A nanobody against a Rieske domain, swap by swap

The starting design was a 118-residue nanobody modelled against a Rieske domain-containing protein from Intrasporangiaceae, with all three CDRs and some framework resting on a patch of strands and loops. Structures and outcomes here are all computed, and no assay stands behind them. Numbering is sequential along each chain.

Target: MASARVASARVAPDLVALCGLKHVPTRHGAAITVAGVPLALFRAGDRVWAVEDRNPYTGCGVAGGRMSRVGRTPVVVSPMYHLVFDLRTGACLNAVGLPQQRLRTVPVEVVADVVHIDVTALRADRAVAVGVSA

Starting nanobody: QVQLQESGGGLVQPGGSLRLSCAASGSSRPIDIMGWYRQVPGKERELVATIFLDGDALFADSARGRFTISRGNAKNTVYLQMNNLKPEDTAVYYCWSQGEEPNTGATWGQGTQVTVSS

Predicted structure:
Amino acid sequence: MASARVASARVAPDLVALCGLKHVPTRHGAAITVAGVPLALFRAGDRVWAVEDRNPYTGCGVAGGRMSRVGRTPVVVSPMYHLVFDLRTGACLNAVGLPQQRLRTVPVEVVADVVHIDVTALRADRAVAVGVSA
Amino acid sequence: QVQLQESGGGLVQPGGSLRLSCAASGSSRPIDIMGWYRQVPGKERELVATIFLDGDALFADSARGRFTISRGNAKNTVYLQMNNLKPEDTAVYYCWSQGEEPNTGATWGQGTQVTVSS
């Protein structure tokens, strides 16, 4: 059967345009829903990061969090408990005494000052394509 | 690498004020994120406030309106001004910092006792 060979190949990304770069704030995130998945976008200069808008520890949104940095690493400080999440990896950098949980990251690309997201990554984490959210 | 030293705790009457200080050393540059937690014996540490390098601040609900947080001129000292103190503010107050790089993790001070009692 050929299905095992197909299962090992990466599906090419489906980039979907979301918004102009200028619409992503630089101090807090912007909330947006894409294919039924709530996302938060964060910006520093020409760079944008996308994460699922769900704090893995509380279930609350992170789009209202304060964007900052640790060294050169972009982070968001959550509105509740001020947890510091690395926007590239989703790691919580100050989860002392808590189990490690990750903020889910989603690949993003800025092309000609327009923010694009890889919806293949969203679909791969959801069990079905149509009619099911997160 | 980063070391934190708290000071300014003590005994104060309800309605009084205290100013806590946290001095960071061992950093090659100003620390991006610092803040305060507090702990009552037998309870989990509770968030109080977080301050960013630009002076912007976030507060827990229990602190909002009564506490302010600021940085010193060199930006590696953080102050917590606590006003209108209540007996429920009695705790050990810990300074924390996110360190210089993500892989260094958070650093905590030794703590300073604040007691609000008539």
């Amino acid at each position: 059967m050929a299905s095992a060979r197909v299962a090992s190949a990466r599906v090419a990304p489906d980039l979907v345009a979301l918004c102009g770069l200028k619409h992503v704030p630089t101090r807090h995130g912007a909330a947006i829903t894409v294919a039924g998945v709530p996302l938060a976008l964060f910006r520093a200069g020409d760079r944008v990061w996308a994460v699922e808008d769900r704090n893995p520890y509380t279930g609350c949104g992170v789009a209202g969090g304060r964007m900052s940095r640790v060294g050169r690493t972009p982070v968001v400080v959550s509105p509740m408990y001020h947890l510091v999440f690395d926007l590239r990896t989703g790691a919580c950098l100050n989860a002392v005494g808590l189990p490690q949980q990750r903020l889910r990251t989603v690949p993003v690309e800025v092309v000609a000052d327009v923010v694009h997201i890889d919806v293949t990554a969203l679909r791969a984490d959801r069990a079905v394509a149509v009619g099911v959210s997160a | 690498q980063v070391q934190l030293q708290e000071s300014g705790g003590g005994l104060v009457q309800p309605g009084g004020s205290l100013r806590l200080s946290c001095a960071a050393s061992g950093s090659s540059r100003p620390i991006d994120i610092m803040g305060w937690y507090r702990q009552v014996p037998g309870k989990e540490r509770e968030l109080v406030a977080t301050i960013f390098l630009d002076g912007d601040a976030l507060f827990a609900d229990s602190a909002r309106g009564r506490f302010t947080i600021s940085r010193g001129n060199a930006k590696n000292t953080v102050y917590l001004q606590m006003n209108n103190l209540k007996p429920e503010d009695t705790a050990v107050y810990y300074c924390w910092s996110q360190g210089e790089e993500p892989n260094t993790g958070a650093t905590w001070g030794q703590g300073t006792q604040v007691t609000v009692s008539s």

The binder's CDR2 lay over target Arg66, Val77 and His82, its CDR1 reached Arg69 and Val84, and its CDR3 covered Val70 and Leu93. Each mutant was compared with the baseline, the best design so far.

The first mutant combined Phe52Tyr and Phe59Trp. Binder Phe52 had packed against target Arg66, Ser68 and Val77, while Phe59 grazed His82. The change hurt predicted binding badly and left no reliable pose. Either larger ring might have crowded the interface.

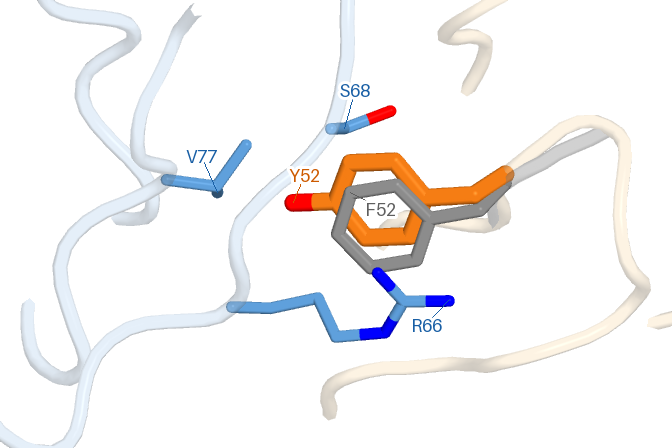
Phe52Tyr overlaid on the baseline pose near target Arg66, Ser68 and Val77, with the old side chain gray, the new one orange and target residues blue. These views use one predicted model apiece and draw its polar contacts as dashes; some don't hold up in repeat predictions, and the text doesn't count them.

Glu101Thr and Pro102His altered CDR3, where the glutamate had brushed target Val70 and Gly71 and the proline sat against Thr73 and Leu93. In the model, the binder came out far worse at binding and could not be placed confidently. Losing the proline may have loosened the loop, though the swaps were not separated.

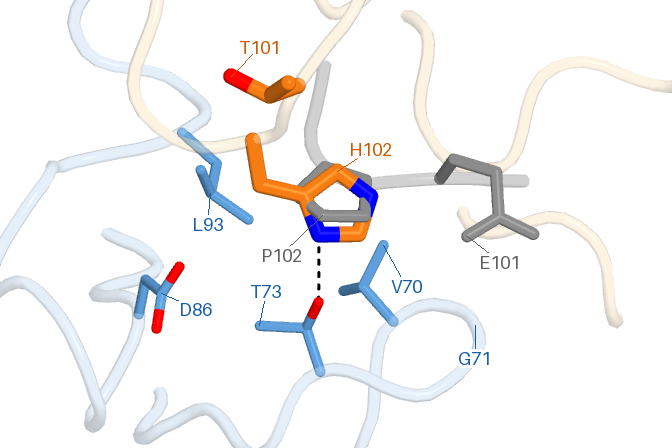
Glu101Thr and Pro102His near target Val70, Gly71, Thr73 and Leu93.

Asp32Asn came with Trp96Ala. The aspartate had formed a salt bridge with target Arg69 and a hydrogen bond to the Gly71 backbone; the tryptophan only skimmed Val84 and Asn94. The mutant was predicted to bind much less tightly, with no dependable pose. The lost charge or the lost bulk could be responsible.

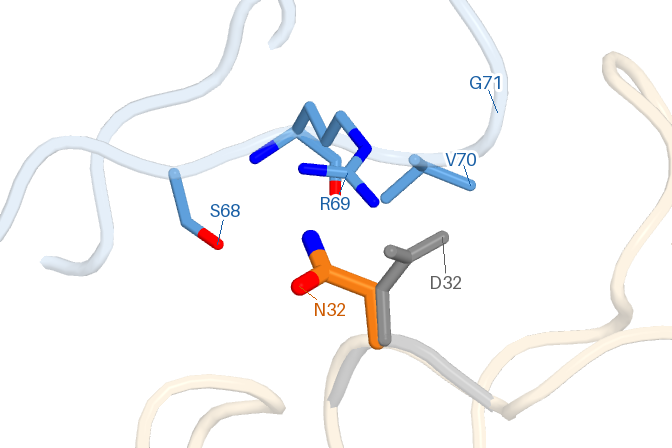
Asp32Asn overlaid on the baseline pose near target Arg69 and Gly71.

Asp54Thr removed a carboxylate paired with target Arg27 and Arg66, while Pro102Thr replaced the ring lying on Thr73 and Leu93. Computed binding was greatly diminished, and the placement was uncertain. Both proline replacements had now fared poorly, but each with a companion swap.

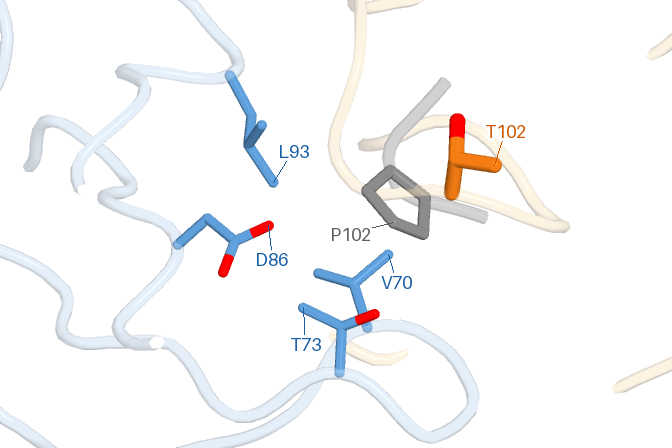
Pro102Thr overlaid on the baseline pose near target Thr73 and Leu93.

Now take Arg29Phe, at a CDR1 residue that had only glanced off target Gly71. It hurt predicted binding. The phenylalanine found no lasting partner on the target, and so small a change in contacts does not explain the loss.

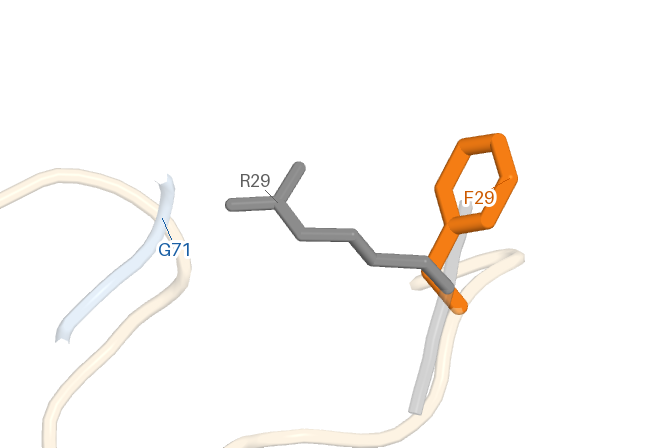
Arg29Phe near target Gly71.

Asp56Asn neutralized the other CDR2 aspartate bridging to target Arg27 and Arg66. The change weakened modelled binding. The nanobody adopted a different pose, with its Asn56 hydrogen-bonded to target Tyr81. Since asparagine is nearly the same shape as aspartate, the charge probably helped hold the original arrangement.

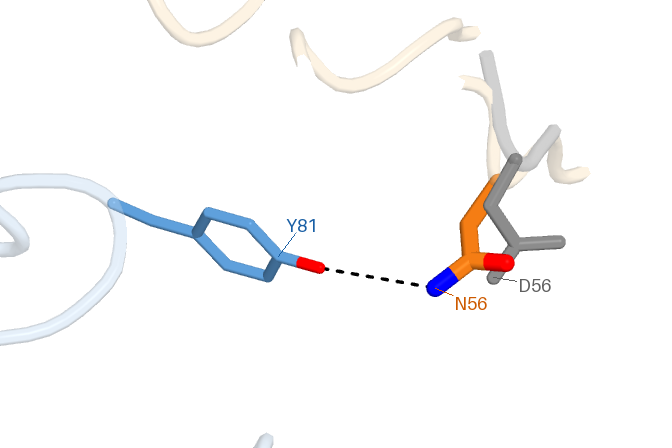
Asp56Asn near target Tyr81, with the old binder overlaid on the new pose.

Arg29Asn and Ile33Lys replaced the arginine near target Gly71 and an isoleucine packed against Val84. The model made this a far poorer binder, without a trustworthy pose. A lysine would plausibly be unwelcome among the target's valines, although the position 29 swap may have contributed.

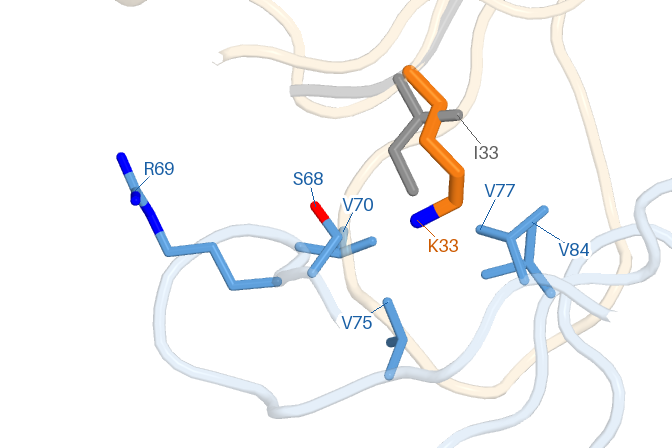
Ile33Lys overlaid on the baseline pose near target Val70, Val77 and Val84.

Gly99Phe and Glu100Arg changed two CDR3 residues lightly touching target Val70, the glutamate also reaching Gly71. With these, predicted binding was far weaker and no pose was convincing. Added bulk, or a charge reversal facing an arginine-rich surface, could account for that.

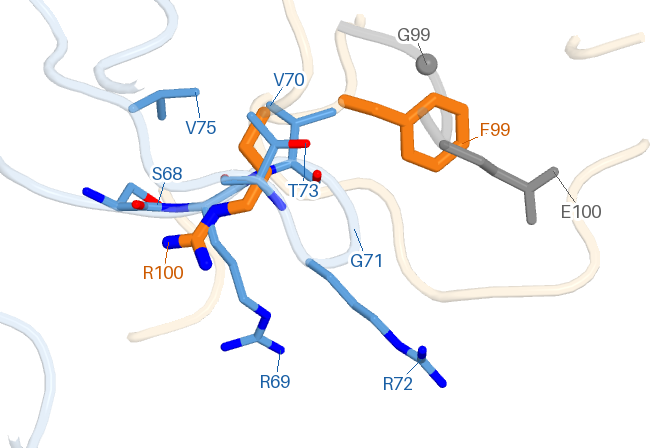
Gly99Phe and Glu100Arg overlaid on the baseline pose near target Arg69, Val70, Gly71 and Arg72.

Asp56Met was paired with Phe59Trp, changing the partner of target Arg27 and Arg66 and the ring beside His82. Computed binding fell sharply, and the complex had no settled geometry. This fitted a need for negative charge at position 56, but Phe59Trp had also been in the first mutant and could share the blame.

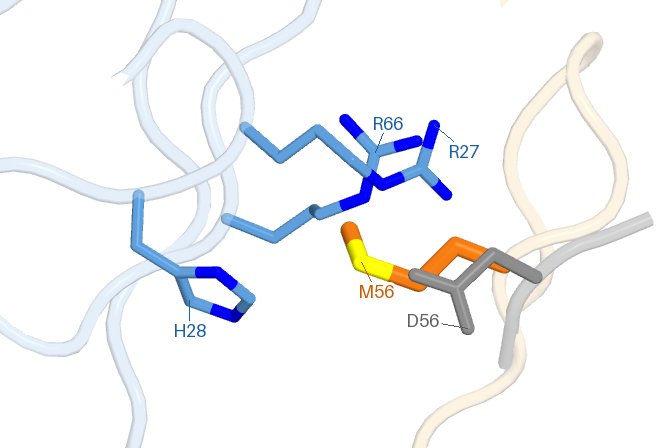
Asp56Met overlaid on the baseline pose near target Arg27 and Arg66.

Then consider Leu58Met, at a residue nestled against target Arg66, Val77 and His82. It helped predicted binding and became the baseline. Methionine kept the same three partners, so perhaps its longer, more flexible chain simply fitted them better.

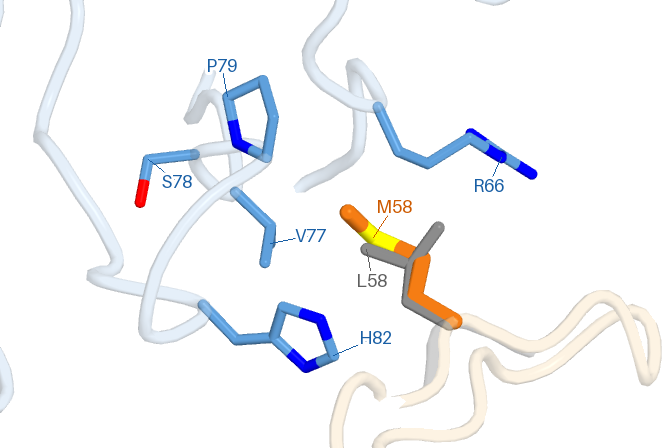
Leu58Met near target Arg66, Val77 and His82.

Asp32Trp and Ile33Tyr put aromatics in place of the aspartate engaging target Arg69, Val70 and Gly71 and the isoleucine on Val84. The change was very damaging to modelled binding, and no credible pose emerged. It removed a salt-bridging group and probably overfilled the space.

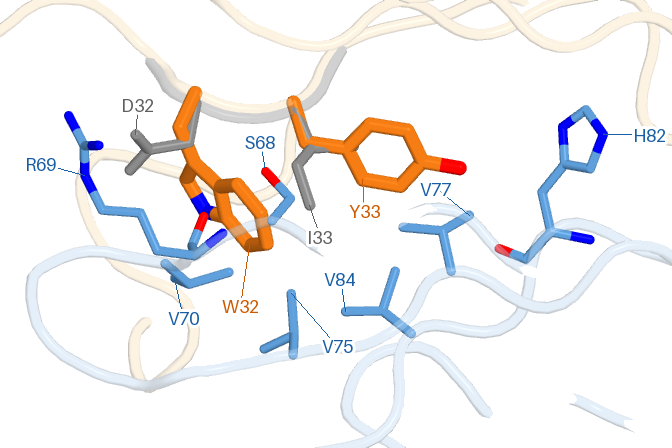
Asp32Trp and Ile33Tyr overlaid on the baseline pose near target Arg69, Val70 and Val84.

Gln98Leu came with Thr104Leu. The glutamine had lain against target Val70, Val84 and Leu93, hydrogen-bonding to the Leu93 backbone; the threonine had no consistent contact. In the model, the pair left the binder better at binding, and both were carried forward. Binder Leu98 kept the packing without the hydrogen bond, while Leu104 still had no regular partner. Binder Ala106 gained a backbone hydrogen bond to target Leu93, Pro102 reached Val70, and Ile33 shifted from Val84 to Val70. Leucine plausibly suited this greasy patch better than glutamine, though neither swap was tried alone.

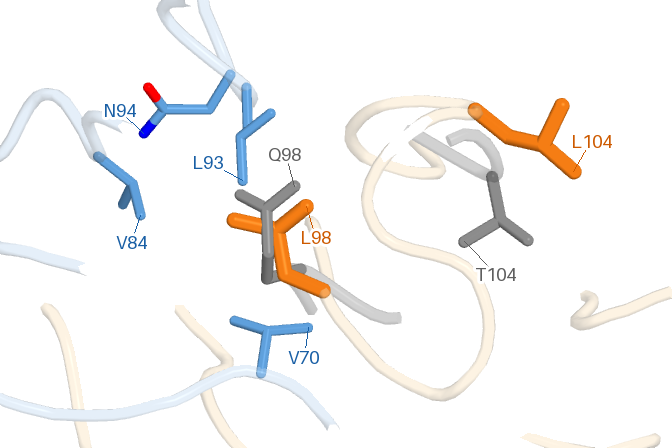
Gln98Leu and Thr104Leu near target Val70, Val84 and Leu93.

Phe52Ile and Gly99Thr replaced the ring on target Arg66, Ser68 and Val77 and the glycine grazing Val70. The mutant was predicted to bind about as tightly, so the baseline stood. Binder Ile52 retained only target Arg66, and Thr99 stayed marginal. New packing by binder Arg45 on target Val96, and by Glu100 on Val70 and Gly71, may have offset losses that included binder Tyr37's hydrogen bond to target Tyr81.

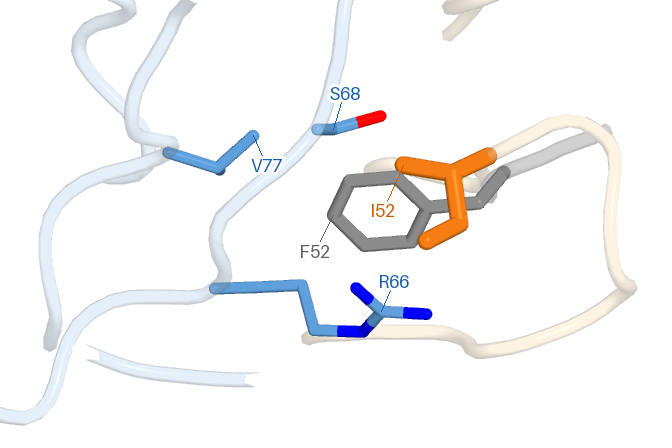
Phe52Ile near target Arg66, Ser68 and Val77.

Ile33Leu and Gly99Lys changed two residues beside target Val70, one packed against it and one just touching. Computed binding was essentially unaffected, and neither was kept. Binder Leu33 moved onto target Val77 and Val84, Lys99 made little contact, and the surroundings rearranged as in the previous mutant. Position 33 apparently accepted another aliphatic residue, and position 99 had room for a flexible chain.

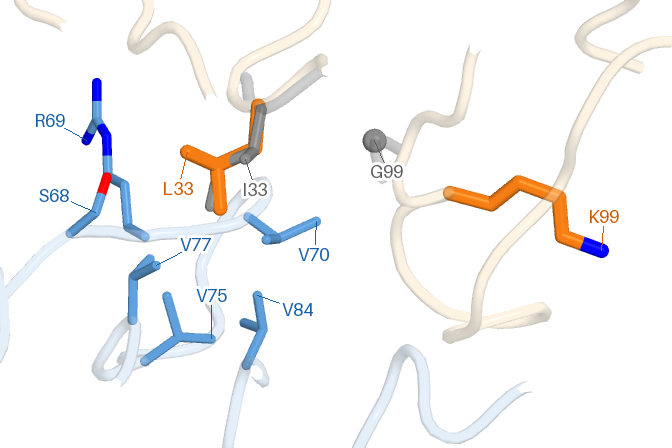
Ile33Leu and Gly99Lys near target Val70, Val77 and Val84.

Now take Arg29Asn with Ile33Glu, where the arginine had no stable contact and the isoleucine rested on target Val70. They hurt predicted binding. In an altered pose, binder Glu33 made a salt bridge with target Arg66 and a hydrogen bond to Ser68, while Asn29 stayed unengaged. The new polar contacts may not have repaid the lost packing, but both charged swaps at position 33 came with Arg29Asn, so the cause remains open.

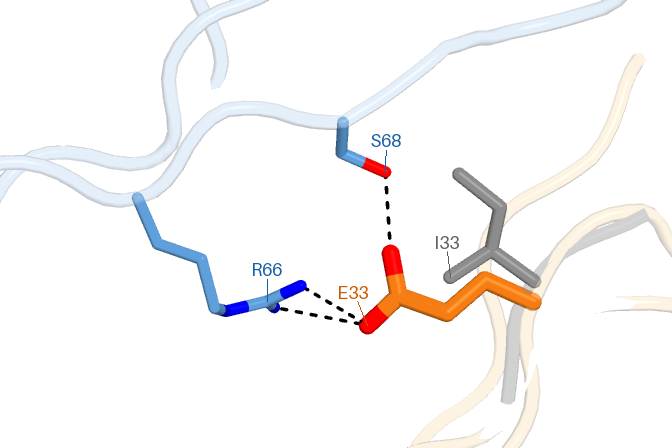
Ile33Glu near target Arg66 and Ser68, with the old binder overlaid on the new pose.

Thr50Ile was combined with Gly99Thr. Binder Thr50 had packed on and hydrogen-bonded to target His82, and Gly99 brushed Val70. The change helped modelled binding, and both swaps were kept. Binder Ile50 only lightly touched target Val77, His82, Val84 and Asn94, and Thr99 remained peripheral. Binder Asp32 regained its salt bridge to target Arg69, and Tyr37 left Tyr81 for Asn94 and Val96, while Ile33 lost Val70 and Leu47 lost Tyr81. The gain may reflect this resettling, and cannot be assigned to either swap.

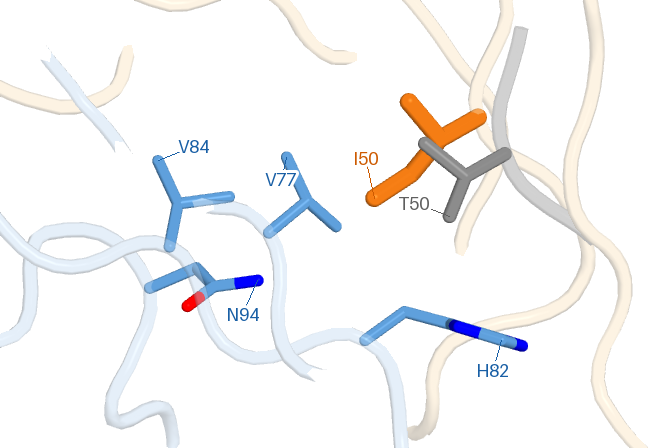
Thr50Ile near target Val77, His82, Val84 and Asn94.

That mutant was the best overall, carrying Thr50Ile, Leu58Met, Gln98Leu, Gly99Thr and Thr104Leu. Its predicted binding was far better than the start's, and its interface was modelled with confidence. In this complex, binder Leu104 did pack against target Val70, Thr73 and Leu93, and Glu101 formed a salt bridge with Arg88.

Final nanobody: QVQLQESGGGLVQPGGSLRLSCAASGSSRPIDIMGWYRQVPGKERELVAIIFLDGDAMFADSARGRFTISRGNAKNTVYLQMNNLKPEDTAVYYCWSLTEEPNLGATWGQGTQVTVSS

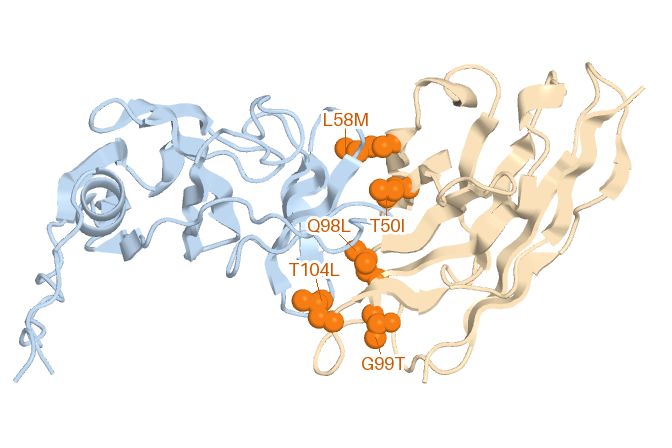
The whole final complex, with the target pale blue, the binder pale orange and side chains differing from the start as orange spheres.

For this target, the predictions favor acidic residues facing its arginines, with nonpolar packing between them. That means binder aspartates at 54 and 56 for target Arg66 and at 32 for Arg69, with position 56 the best supported. They favor methionine at 58 against target Arg66, Val77 and His82, beside phenylalanine or isoleucine at 52. On less direct evidence, they favor leucines at 98 and 104 over the target's Val70 and Leu93 patch, and aliphatic residues at 33 and 50. Binder framework residues Tyr37, Arg45 and Trp108 complete the interface around target Val96.

The predictions argue against neutralizing those aspartates or putting phenylalanine at 29. From paired swaps only, they also discourage charge at 33, arginine at 100, replacing Pro102 or Trp96, and larger aromatics at 32, 33, 52, 59 or 99.